# Side-chain replacements in a minibinder against Protein yippee-like

The target was the eukaryotic Protein yippee-like.

Target sequence: MVKTFQHYLGSECHRTYSCVHCRAHLAGHTDLISKSFQGSQGRAYLFNEVVNVDSGIPQERLLLTGMHAVSDIHCKCCKTTLGWKYERAYENSQKYKEGKFIIELIHMIKDNGWS

Starting minibinder: SLAEELAKMSPKELVRFIEELIEELRDALRRYKAGEISEDEAFDIVEIGAITILLLAAIEDKEVRKKMEELSEVLVKHFNVNIEVPKPKHQ

Predicted starting complex, target first:
Amino acid sequence: MVKTFQHYLGSECHRTYSCVHCRAHLAGHTDLISKSFQGSQGRAYLFNEVVNVDSGIPQERLLLTGMHAVSDIHCKCCKTTLGWKYERAYENSQKYKEGKFIIELIHMIKDNGWS
Amino acid sequence: SLAEELAKMSPKELVRFIEELIEELRDALRRYKAGEISEDEAFDIVEIGAITILLLAAIEDKEVRKKMEELSEVLVKHFNVNIEVPKPKHQ
């Protein structure tokens, strides 16, 4: 028996975000944590998990919220750079991001399961 | 910011904050099911709930952690959010 009740927000359990360039599946809506993030080119969403991405080498980068170590992520299919994975946050207030991913809205489309 | 506000709160204040957030989530669920608010409007509260759990991951106060578990249960069960209360990172 599935422990998760998936009927409360319509058919949301299958709602996906896909790469706007090649339509590869990138993330499910159930993994969306926050819509209030910022990438290098505009607004970004923070996800708990993503798929069909390759990670680059971790690099230290000074972001608006302080120093982080991030790995750029790109679509495994079309190689478009999508955002980054937070490898480490040096400020305690930012450590909740560690292990999470951002993908910029300009690279995503709502693909399956949306009303 | 939410992180700065939570950092200033005592354990008692944190319990109250989380209790109020759970009530806001229950109200949002009712209104969404009734067609009174959009999914995006409901997600605004869901996002605050999820980030609150993540921001308080290291807290050891037993009453606060109990309320975090209650908040997580509401998020998972009623909003289908993939989240759980993290265990403290260093034992």
């Amino acid at each position: 028996m599935v422990k998760t009740f998936q009927h409360y927000l319509g058919s949301e359990c299958h709602r996906t975000y896909s790469c706007v360039h090649c339509r590869a599946h990138l993330a499910g809506h159930t993994d969306l944590i926050s819509k209030s993030f910022q990438g290098s080119q505009g607004r970004a969403y923070l996800f708990n998990e993503v798929v069909n991405v390759d990670s680059g080498i971790p690099q230290e980068r000074l972001l608006l919220t302080g120093m982080h170590a991030v790995s750029d992520i790109h679509c495994k299919c079309c190689k478009t750079t999508l955002g980054w994975k937070y490898e480490r946050a040096y400020e305690n207030s930012q450590k909740y991001k560690e292990g999470k991913f951002i993908i910029e809205l300009i690279h995503m489309i709502k693909d399956n399961g949306w009303s | 910011s939410l992180a700065e506000e939570l950092a200033k709160m005592s354990p008692k204040e944190l319990v109250r904050f989380i209790e109020e957030l759970i009530e806001e989530l229950r109200d949002a669920l009712r209104r969404y099911k009734a067609g009174e608010i959009s999914e995006d409007e409901a997600f605004d509260i869901v996002e605050i709930g999820a980030i609150t759990i993540l921001l308080l991951a290291a807290i050891e106060d037993k009453e606060v952690r109990k309320k975090m578990e209650e908040l997580s249960e509401v998020l998972v069960k009623h909003f289908n959010v993939n989240i759980e209360v993290p265990k403290p990172k260093h034992q």

All structures and effects on binding described here were computed, and none was measured.

## Round 1: leucine for Glu47, glutamine for Lys89

Grafting leucine in place of Glu47 and glutamine in place of Lys89 onto the starting binder greatly loosened its predicted grip. Glu47, in the third helix, had hydrogen-bonded to target Ser34 and Ser36, whereas loop residue Lys89 had only grazed target Lys95. The variant could not be placed reliably on the target. Leucine cannot make those hydrogen bonds, so it was the likelier cause, although the replacements were not separated.

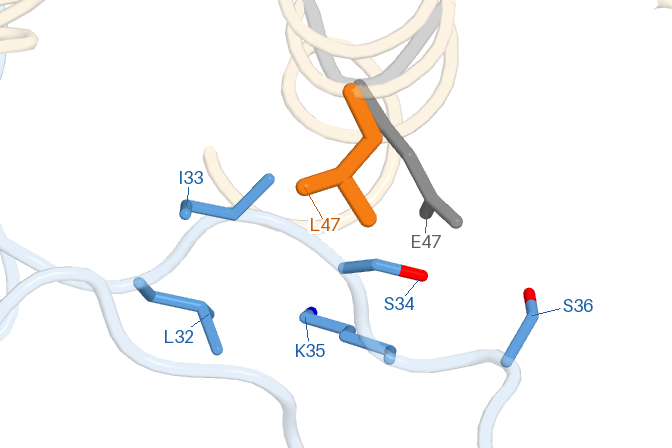
Leucine (orange) in place of binder Glu47 (gray), overlaid on the earlier pose beside target Ser34, Lys35 and Ser36 (blue). Throughout, dashed lines are the polar contacts of just the one model drawn; only those that persist from model to model count as bonds in the text.

## Round 2: isoleucine for Leu55, arginine for Glu84

According to the model, isoleucine in place of Leu55 with arginine in place of Glu84 likely enhanced binding. Position 55, in the third helix, rested against target Tyr96 before and after, while loop position 84 had no stable contact in either design. Binder Ile51 now also reached target Tyr96, and binder Ala3 met target Ser93. Isoleucine's branching may have improved the fit around the aromatic ring, but the credit belonged to the pair. This design became the incumbent, the best so far and the basis for further replacements.

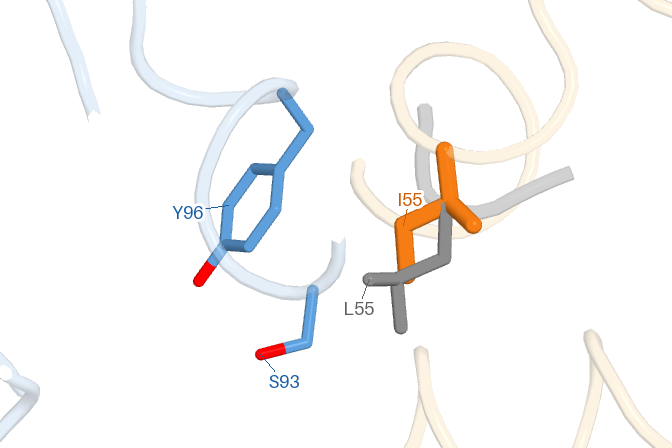
Isoleucine in place of binder Leu55, with target Ser93 and Tyr96.

## Round 3: asparagine for Phe43

Asparagine in place of Phe43 had a strongly unfavorable effect on predicted binding. From the binder's third helix, the phenyl ring had lain against target Leu32, Ile33 and Lys35, and asparagine kept none of these contacts. A small polar amide was probably unable to cover this largely nonpolar patch.

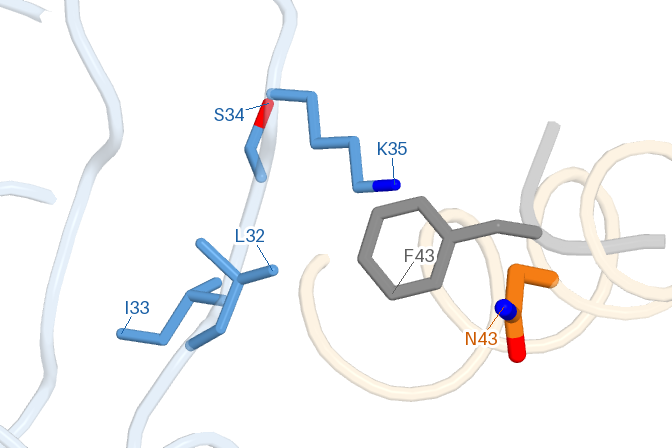
Asparagine in place of binder Phe43, with target Leu32, Ile33 and Lys35.

## Round 4: lysine for Glu5

For the binder carrying lysine in place of Glu5, predicted association was favored over the incumbent. Neither side chain at this first-helix position engaged the target consistently, so the contacts did not explain the gain from reversing its charge. Lys5 was carried forward.

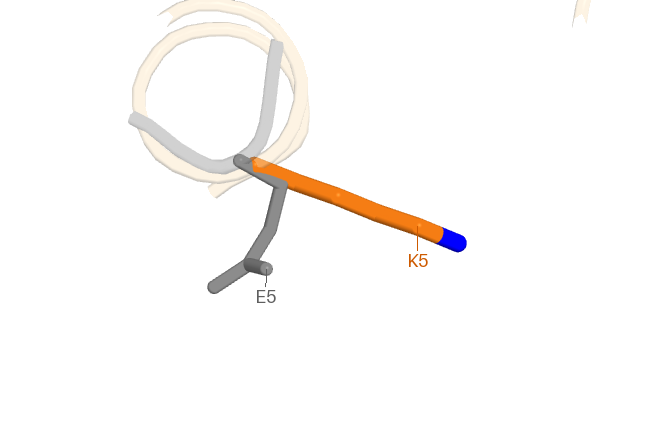
Lysine in place of binder Glu5, with no target residue near enough to be shown.

## Round 5: arginine for Lys33, lysine for Ile48

For arginine in place of Lys33 and lysine in place of Ile48, the model expected binding to rise. Lys33, in the second helix, had touched target Tyr8 in the starting design but no longer did so reliably. Neither new residue, nor the outgoing Ile48 in the third helix, held a lasting contact. The pair added positive charge, though the source of the benefit remained unclear. Both replacements entered the incumbent.

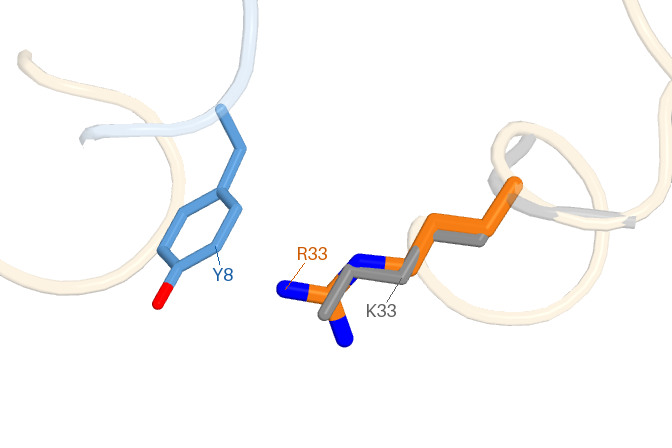
Arginine in place of binder Lys33 near target Tyr8, with the old binder overlaid on the new pose.

## Round 6: isoleucine for Leu29, aspartate for Asn82

Isoleucine in place of Leu29, together with aspartate in place of Asn82, worsened predicted binding sharply. Position 29, in the second helix, stayed out of steady contact. Loop residue Asn82 had nestled against target Thr30 and Asp31, hydrogen-bonding to Asp31, backbone to backbone with Thr30, and through a backbone bond with target Asn48. Aspartate merely brushed Thr30 and Asn48, the binder shifted, and its Phe43 lost target Ile33. Exchanging an amide that can donate hydrogen bonds for a carboxylate beside target Asp31 plausibly caused repulsion, although a role for binder Ile29 was not excluded.

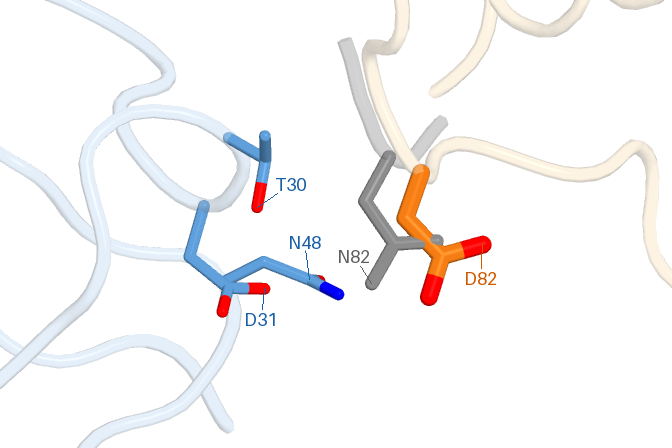
Aspartate in place of binder Asn82, with target Thr30, Asp31 and Asn48.

## Round 7: valine for Ile59, arginine for Lys67

Grafting valine in place of Ile59 and arginine in place of Lys67 onto the incumbent left its predicted grip essentially unchanged. Both were conservative replacements, in a loop and the fourth helix respectively, at positions with no persistent target contact before or after. Neither was retained.

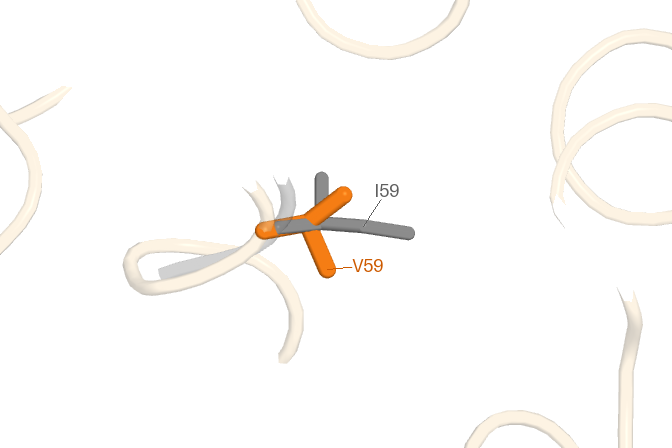
Valine in place of binder Ile59, with no target residue within drawing range.

## Round 8: phenylalanine for Glu47

Judging from the model, phenylalanine in place of Glu47 likely diminished binding severely. The glutamate had hydrogen-bonded to target Ser34 and Ser36, and without it no dependable binding arrangement emerged. This lone replacement supported the reading of the first round: the serine hydroxyls appeared to need a polar partner, which neither leucine nor a bulky ring could supply.

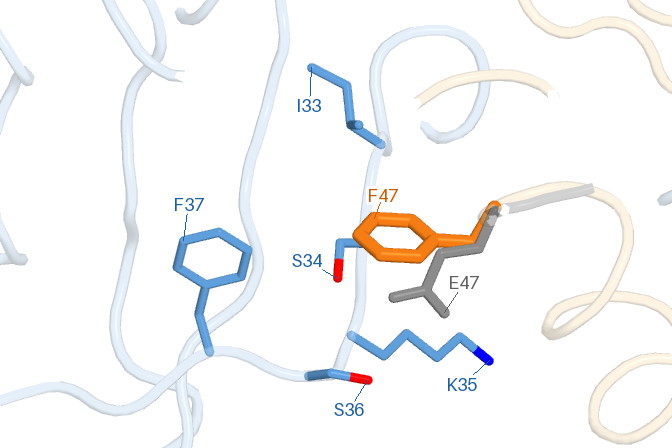
Phenylalanine in place of binder Glu47, overlaid on the earlier pose beside target Ser34, Ser36 and Phe37.

## Round 9: leucine for Ala3, serine for Glu39

The computed effect of leucine in place of Ala3 and serine in place of Glu39 was highly unfavorable for binding. Ala3, in the first helix, had sat against target Ser93, and Glu39, in the third, had formed a salt bridge with target Arg15. The model could not settle on a pose for the variant. Leucine may have crowded a site suited to a methyl group, and the short, neutral serine could not preserve the ion pair. Either could have been responsible.

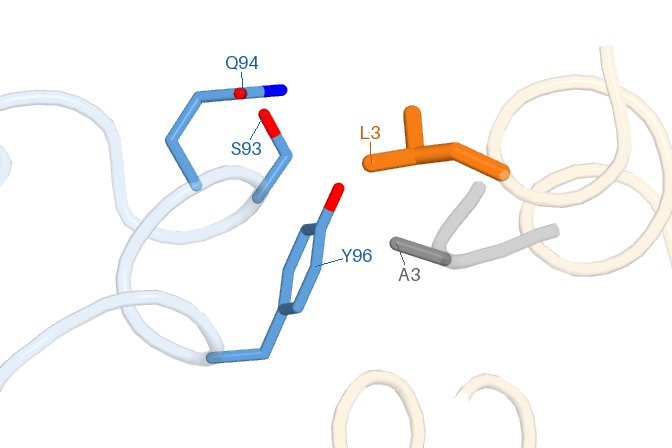
Leucine in place of binder Ala3, with target Ser93, Gln94 and Tyr96.

## Round 10: glutamate for Arg26, isoleucine for Ala50, glutamate for Lys87

With glutamate in place of Arg26, isoleucine in place of Ala50 and glutamate in place of Lys87, predicted association was favored over the incumbent. In the third helix, Ala50 had scarcely reached target Ile33, whereas the larger isoleucine packed against it. Positions 26, in the second helix, and 87, in a loop, remained without stable contacts, and binder Asn82 gave up its backbone hydrogen bond with target Asn48. Fuller hydrophobic packing was the most visible explanation, but it was not isolated from the charge reversals. All three replacements were carried forward.

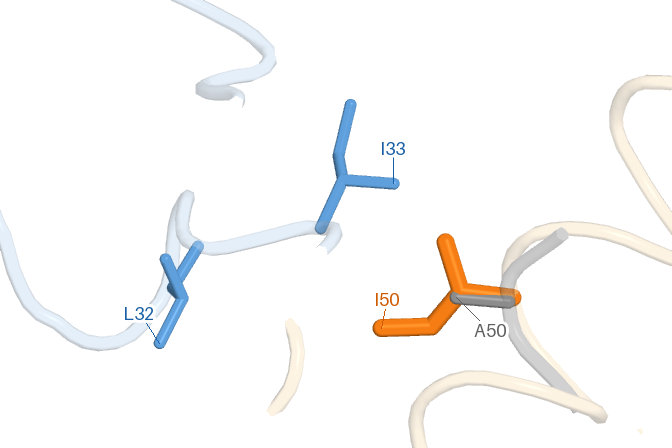
Isoleucine in place of binder Ala50, with target Leu32 and Ile33.

## Round 11: glutamine for Glu47, threonine for Asn82

For glutamine in place of Glu47 and threonine in place of Asn82, the model expected binding to fall steeply. Yet glutamine kept the hydrogen bond and packing with target Ser34 and added a bond to the backbone of target Lys35. Threonine preserved the hydrogen bonds with target Thr30 and Asp31 and added another to the Thr30 backbone, though it no longer packed against Asp31. Binder Ile83 also met target Asn48. These contacts hardly accounted for the decline, which may have reflected the lost charge at position 47 or a poorer fit at 82.

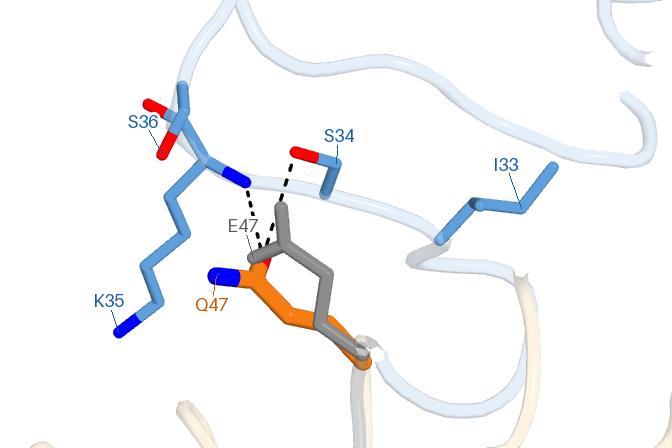
Glutamine in place of binder Glu47, with target Ser34, Lys35 and Ser36.

## Round 12: glutamate for Asp27, aspartate for Val81

Glutamate in place of Asp27, combined with aspartate in place of Val81, made predicted binding much worse. Position 27, in the second helix, had no regular target partner either way, while loop position 81 lost its slight contact with target Thr30. As the binder shifted, its Asn82 lost both backbone pairing and packing with Thr30, and its Leu54 left target Lys100. New contacts, from binder Ile50 and Ile53 to target Phe5 and from binder Glu47 to the backbone of target Lys35, did not compensate. A charge at position 81 may have unsettled the loop.

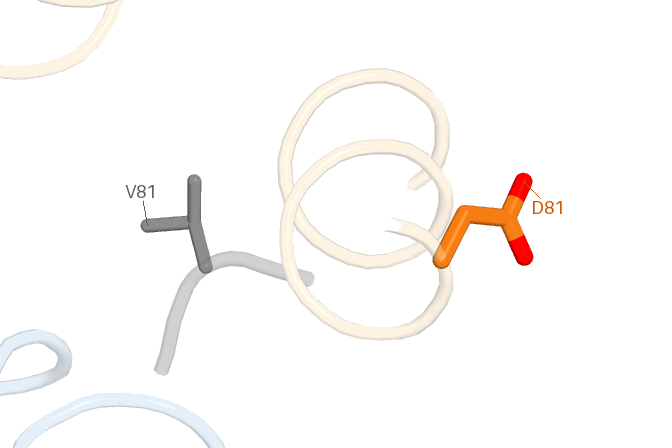
Aspartate in place of binder Val81, with the old binder overlaid on the new pose and no target residue close enough to appear.

## Round 13: leucine for Ala3, aspartate for Ile50, valine for Leu54

Grafting leucine in place of Ala3, aspartate in place of Ile50 and valine in place of Leu54 onto the incumbent greatly loosened its predicted grip. No trustworthy pose was obtained. Ala3 had adjoined target Ser93, Ile50 had covered target Ile33, and Leu54, also in the third helix, had spanned target Ile33, Tyr96 and Lys100. A charge against Ile33, the shorter reach of valine and crowding at Ser93 were all plausible causes. Leucine at position 3 had now featured in two large setbacks, but never alone.

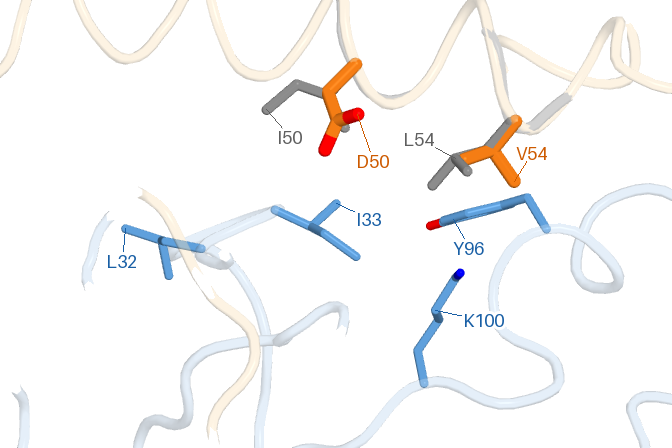
Valine in place of binder Leu54 and aspartate in place of Ile50, overlaid on the earlier pose beside target Ile33, Tyr96 and Lys100.

## Round 14: methionine for Ile51

The model indicated that methionine in place of Ile51 likely diminished binding. This third-helix position still met target Tyr96, but binder Leu54 lost its contact with that ring and binder Phe43 lost target Ile33. The longer, more flexible side chain seemed to disturb its neighbors' packing, suggesting that shape mattered here as well as hydrophobicity.

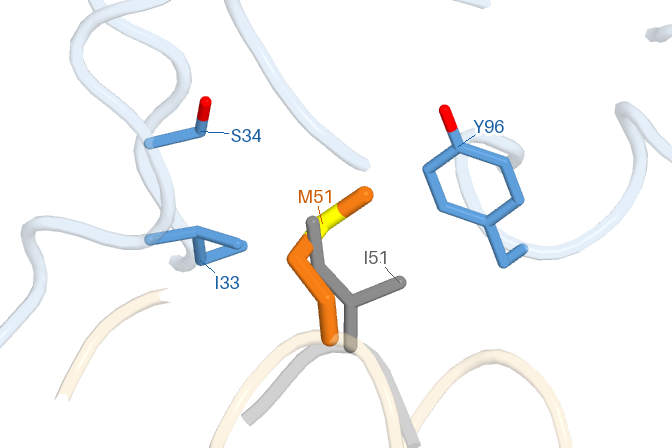
Methionine in place of binder Ile51, with target Ile33, Ser34 and Tyr96.

## Round 15: aspartate for Val81

Aspartate in place of Val81, on its own, was strongly unfavorable for predicted binding. The light contact with target Thr30 disappeared and the binder adopted a different pose. This replacement was therefore sufficient for a decline like that of the twelfth round. Valine hardly touched the target, so its value may have lain in positioning the loop that carried binder Asn82.

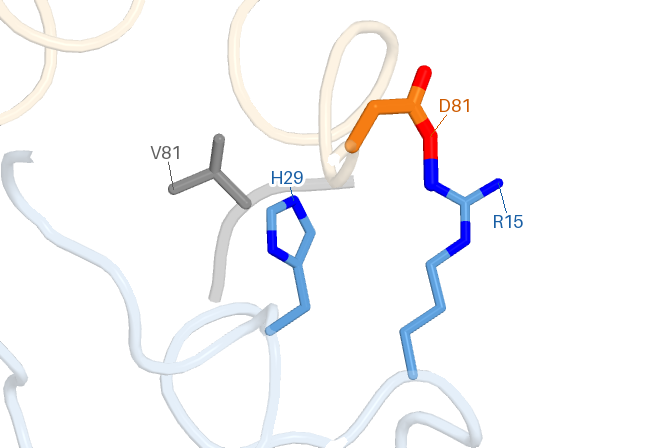
Aspartate in place of binder Val81, with target Arg15 and His29 and the old binder overlaid on the new pose.

## Round 16: valine for Ile59

For the binder carrying only valine in place of Ile59, predicted association was on par with the incumbent. The loop position again had no firm target contact, and a new hydrogen bond from binder Glu47 to the backbone of target Lys35 brought no evident advantage. Ile59 was kept.

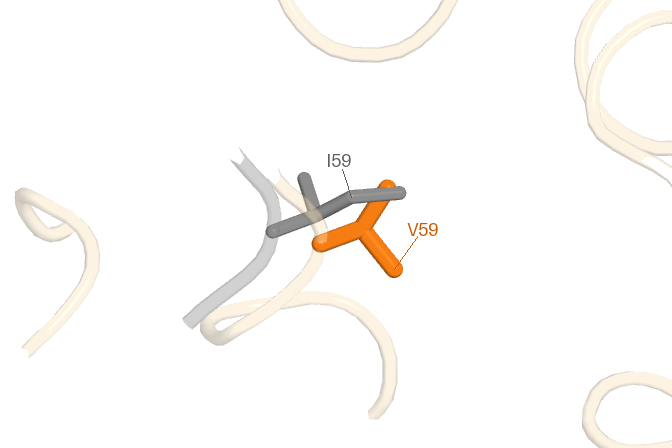
Valine in place of binder Ile59, with no target residue nearby to draw.

## Round 17: valine for Ile45

For valine in place of Ile45, the model expected binding to hold roughly level. Although it lay in the third helix, this position engaged the target with neither side chain, which probably explained why losing a methylene group mattered little. The incumbent stood.

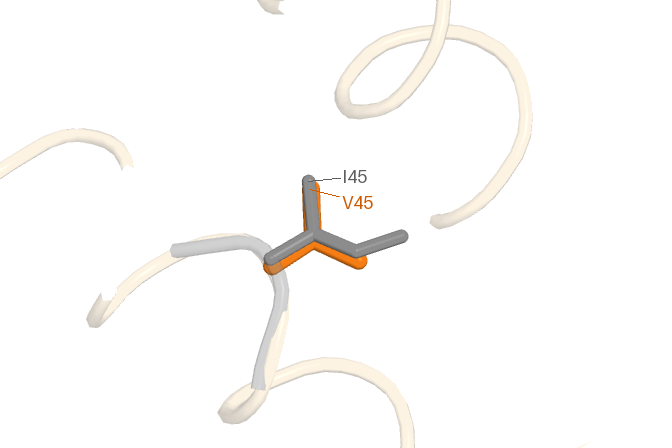
Valine in place of binder Ile45, with no target residue close enough to be shown.

## The resulting design

The best design came from the tenth round and carried Lys5, Glu26, Arg33, Lys48, Ile50, Ile55, Arg84 and Glu87. Its interface was modelled with confidence, and its predicted binding was far better than that of the starting binder.

Final minibinder: SLAEKLAKMSPKELVRFIEELIEELEDALRRYRAGEISEDEAFDIVEKGIITILILAAIEDKEVRKKMEELSEVLVKHFNVNIRVPEPKHQ

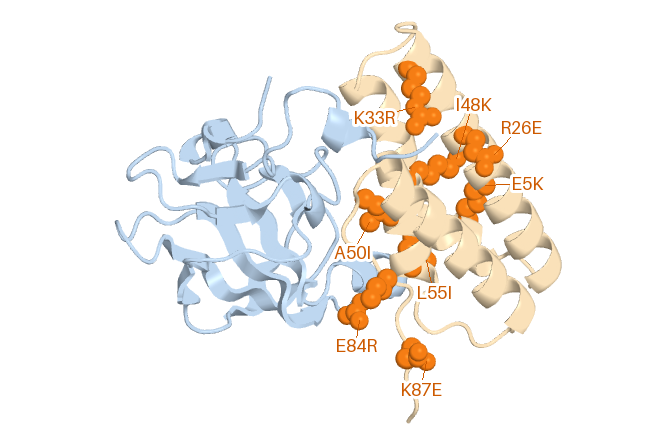
The final complex, with the target in pale blue, the binder in pale orange and side chains that differ from the start as orange spheres.

## What the target wants from a binder

The predictions favored a helix presenting well-fitted nonpolar side chains to the target surface formed by Leu32, Ile33 and Tyr96. On the binder, this meant a large ring at 43, isoleucine at 50, 51 and 55, and leucine at 54 reaching across to target Lys100. Only positions 43 and 51 were tested singly, and they disfavored asparagine and methionine respectively.

Around this patch, the favored design placed binder Glu47 against target Ser34, with salt bridges from binder Glu39 to target Arg15 and from binder Asp40, which was never varied, to target Lys35. It also kept a small Ala3 beside target Ser93 and a neutral Asn82, flanked by nonpolar Val81, against target Thr30 and Asp31.

The predictions argued against hydrophobic residues at binder position 47 and aspartate at 81. On the weaker evidence of combined replacements, they also argued against glutamine at 47, aspartate or threonine at 82, bulk at 3, loss of the acid at 39, a charge at 50 and a shorter side chain at 54. Some changes of charge outside the contact surface accompanied predicted gains, but they followed no consistent direction.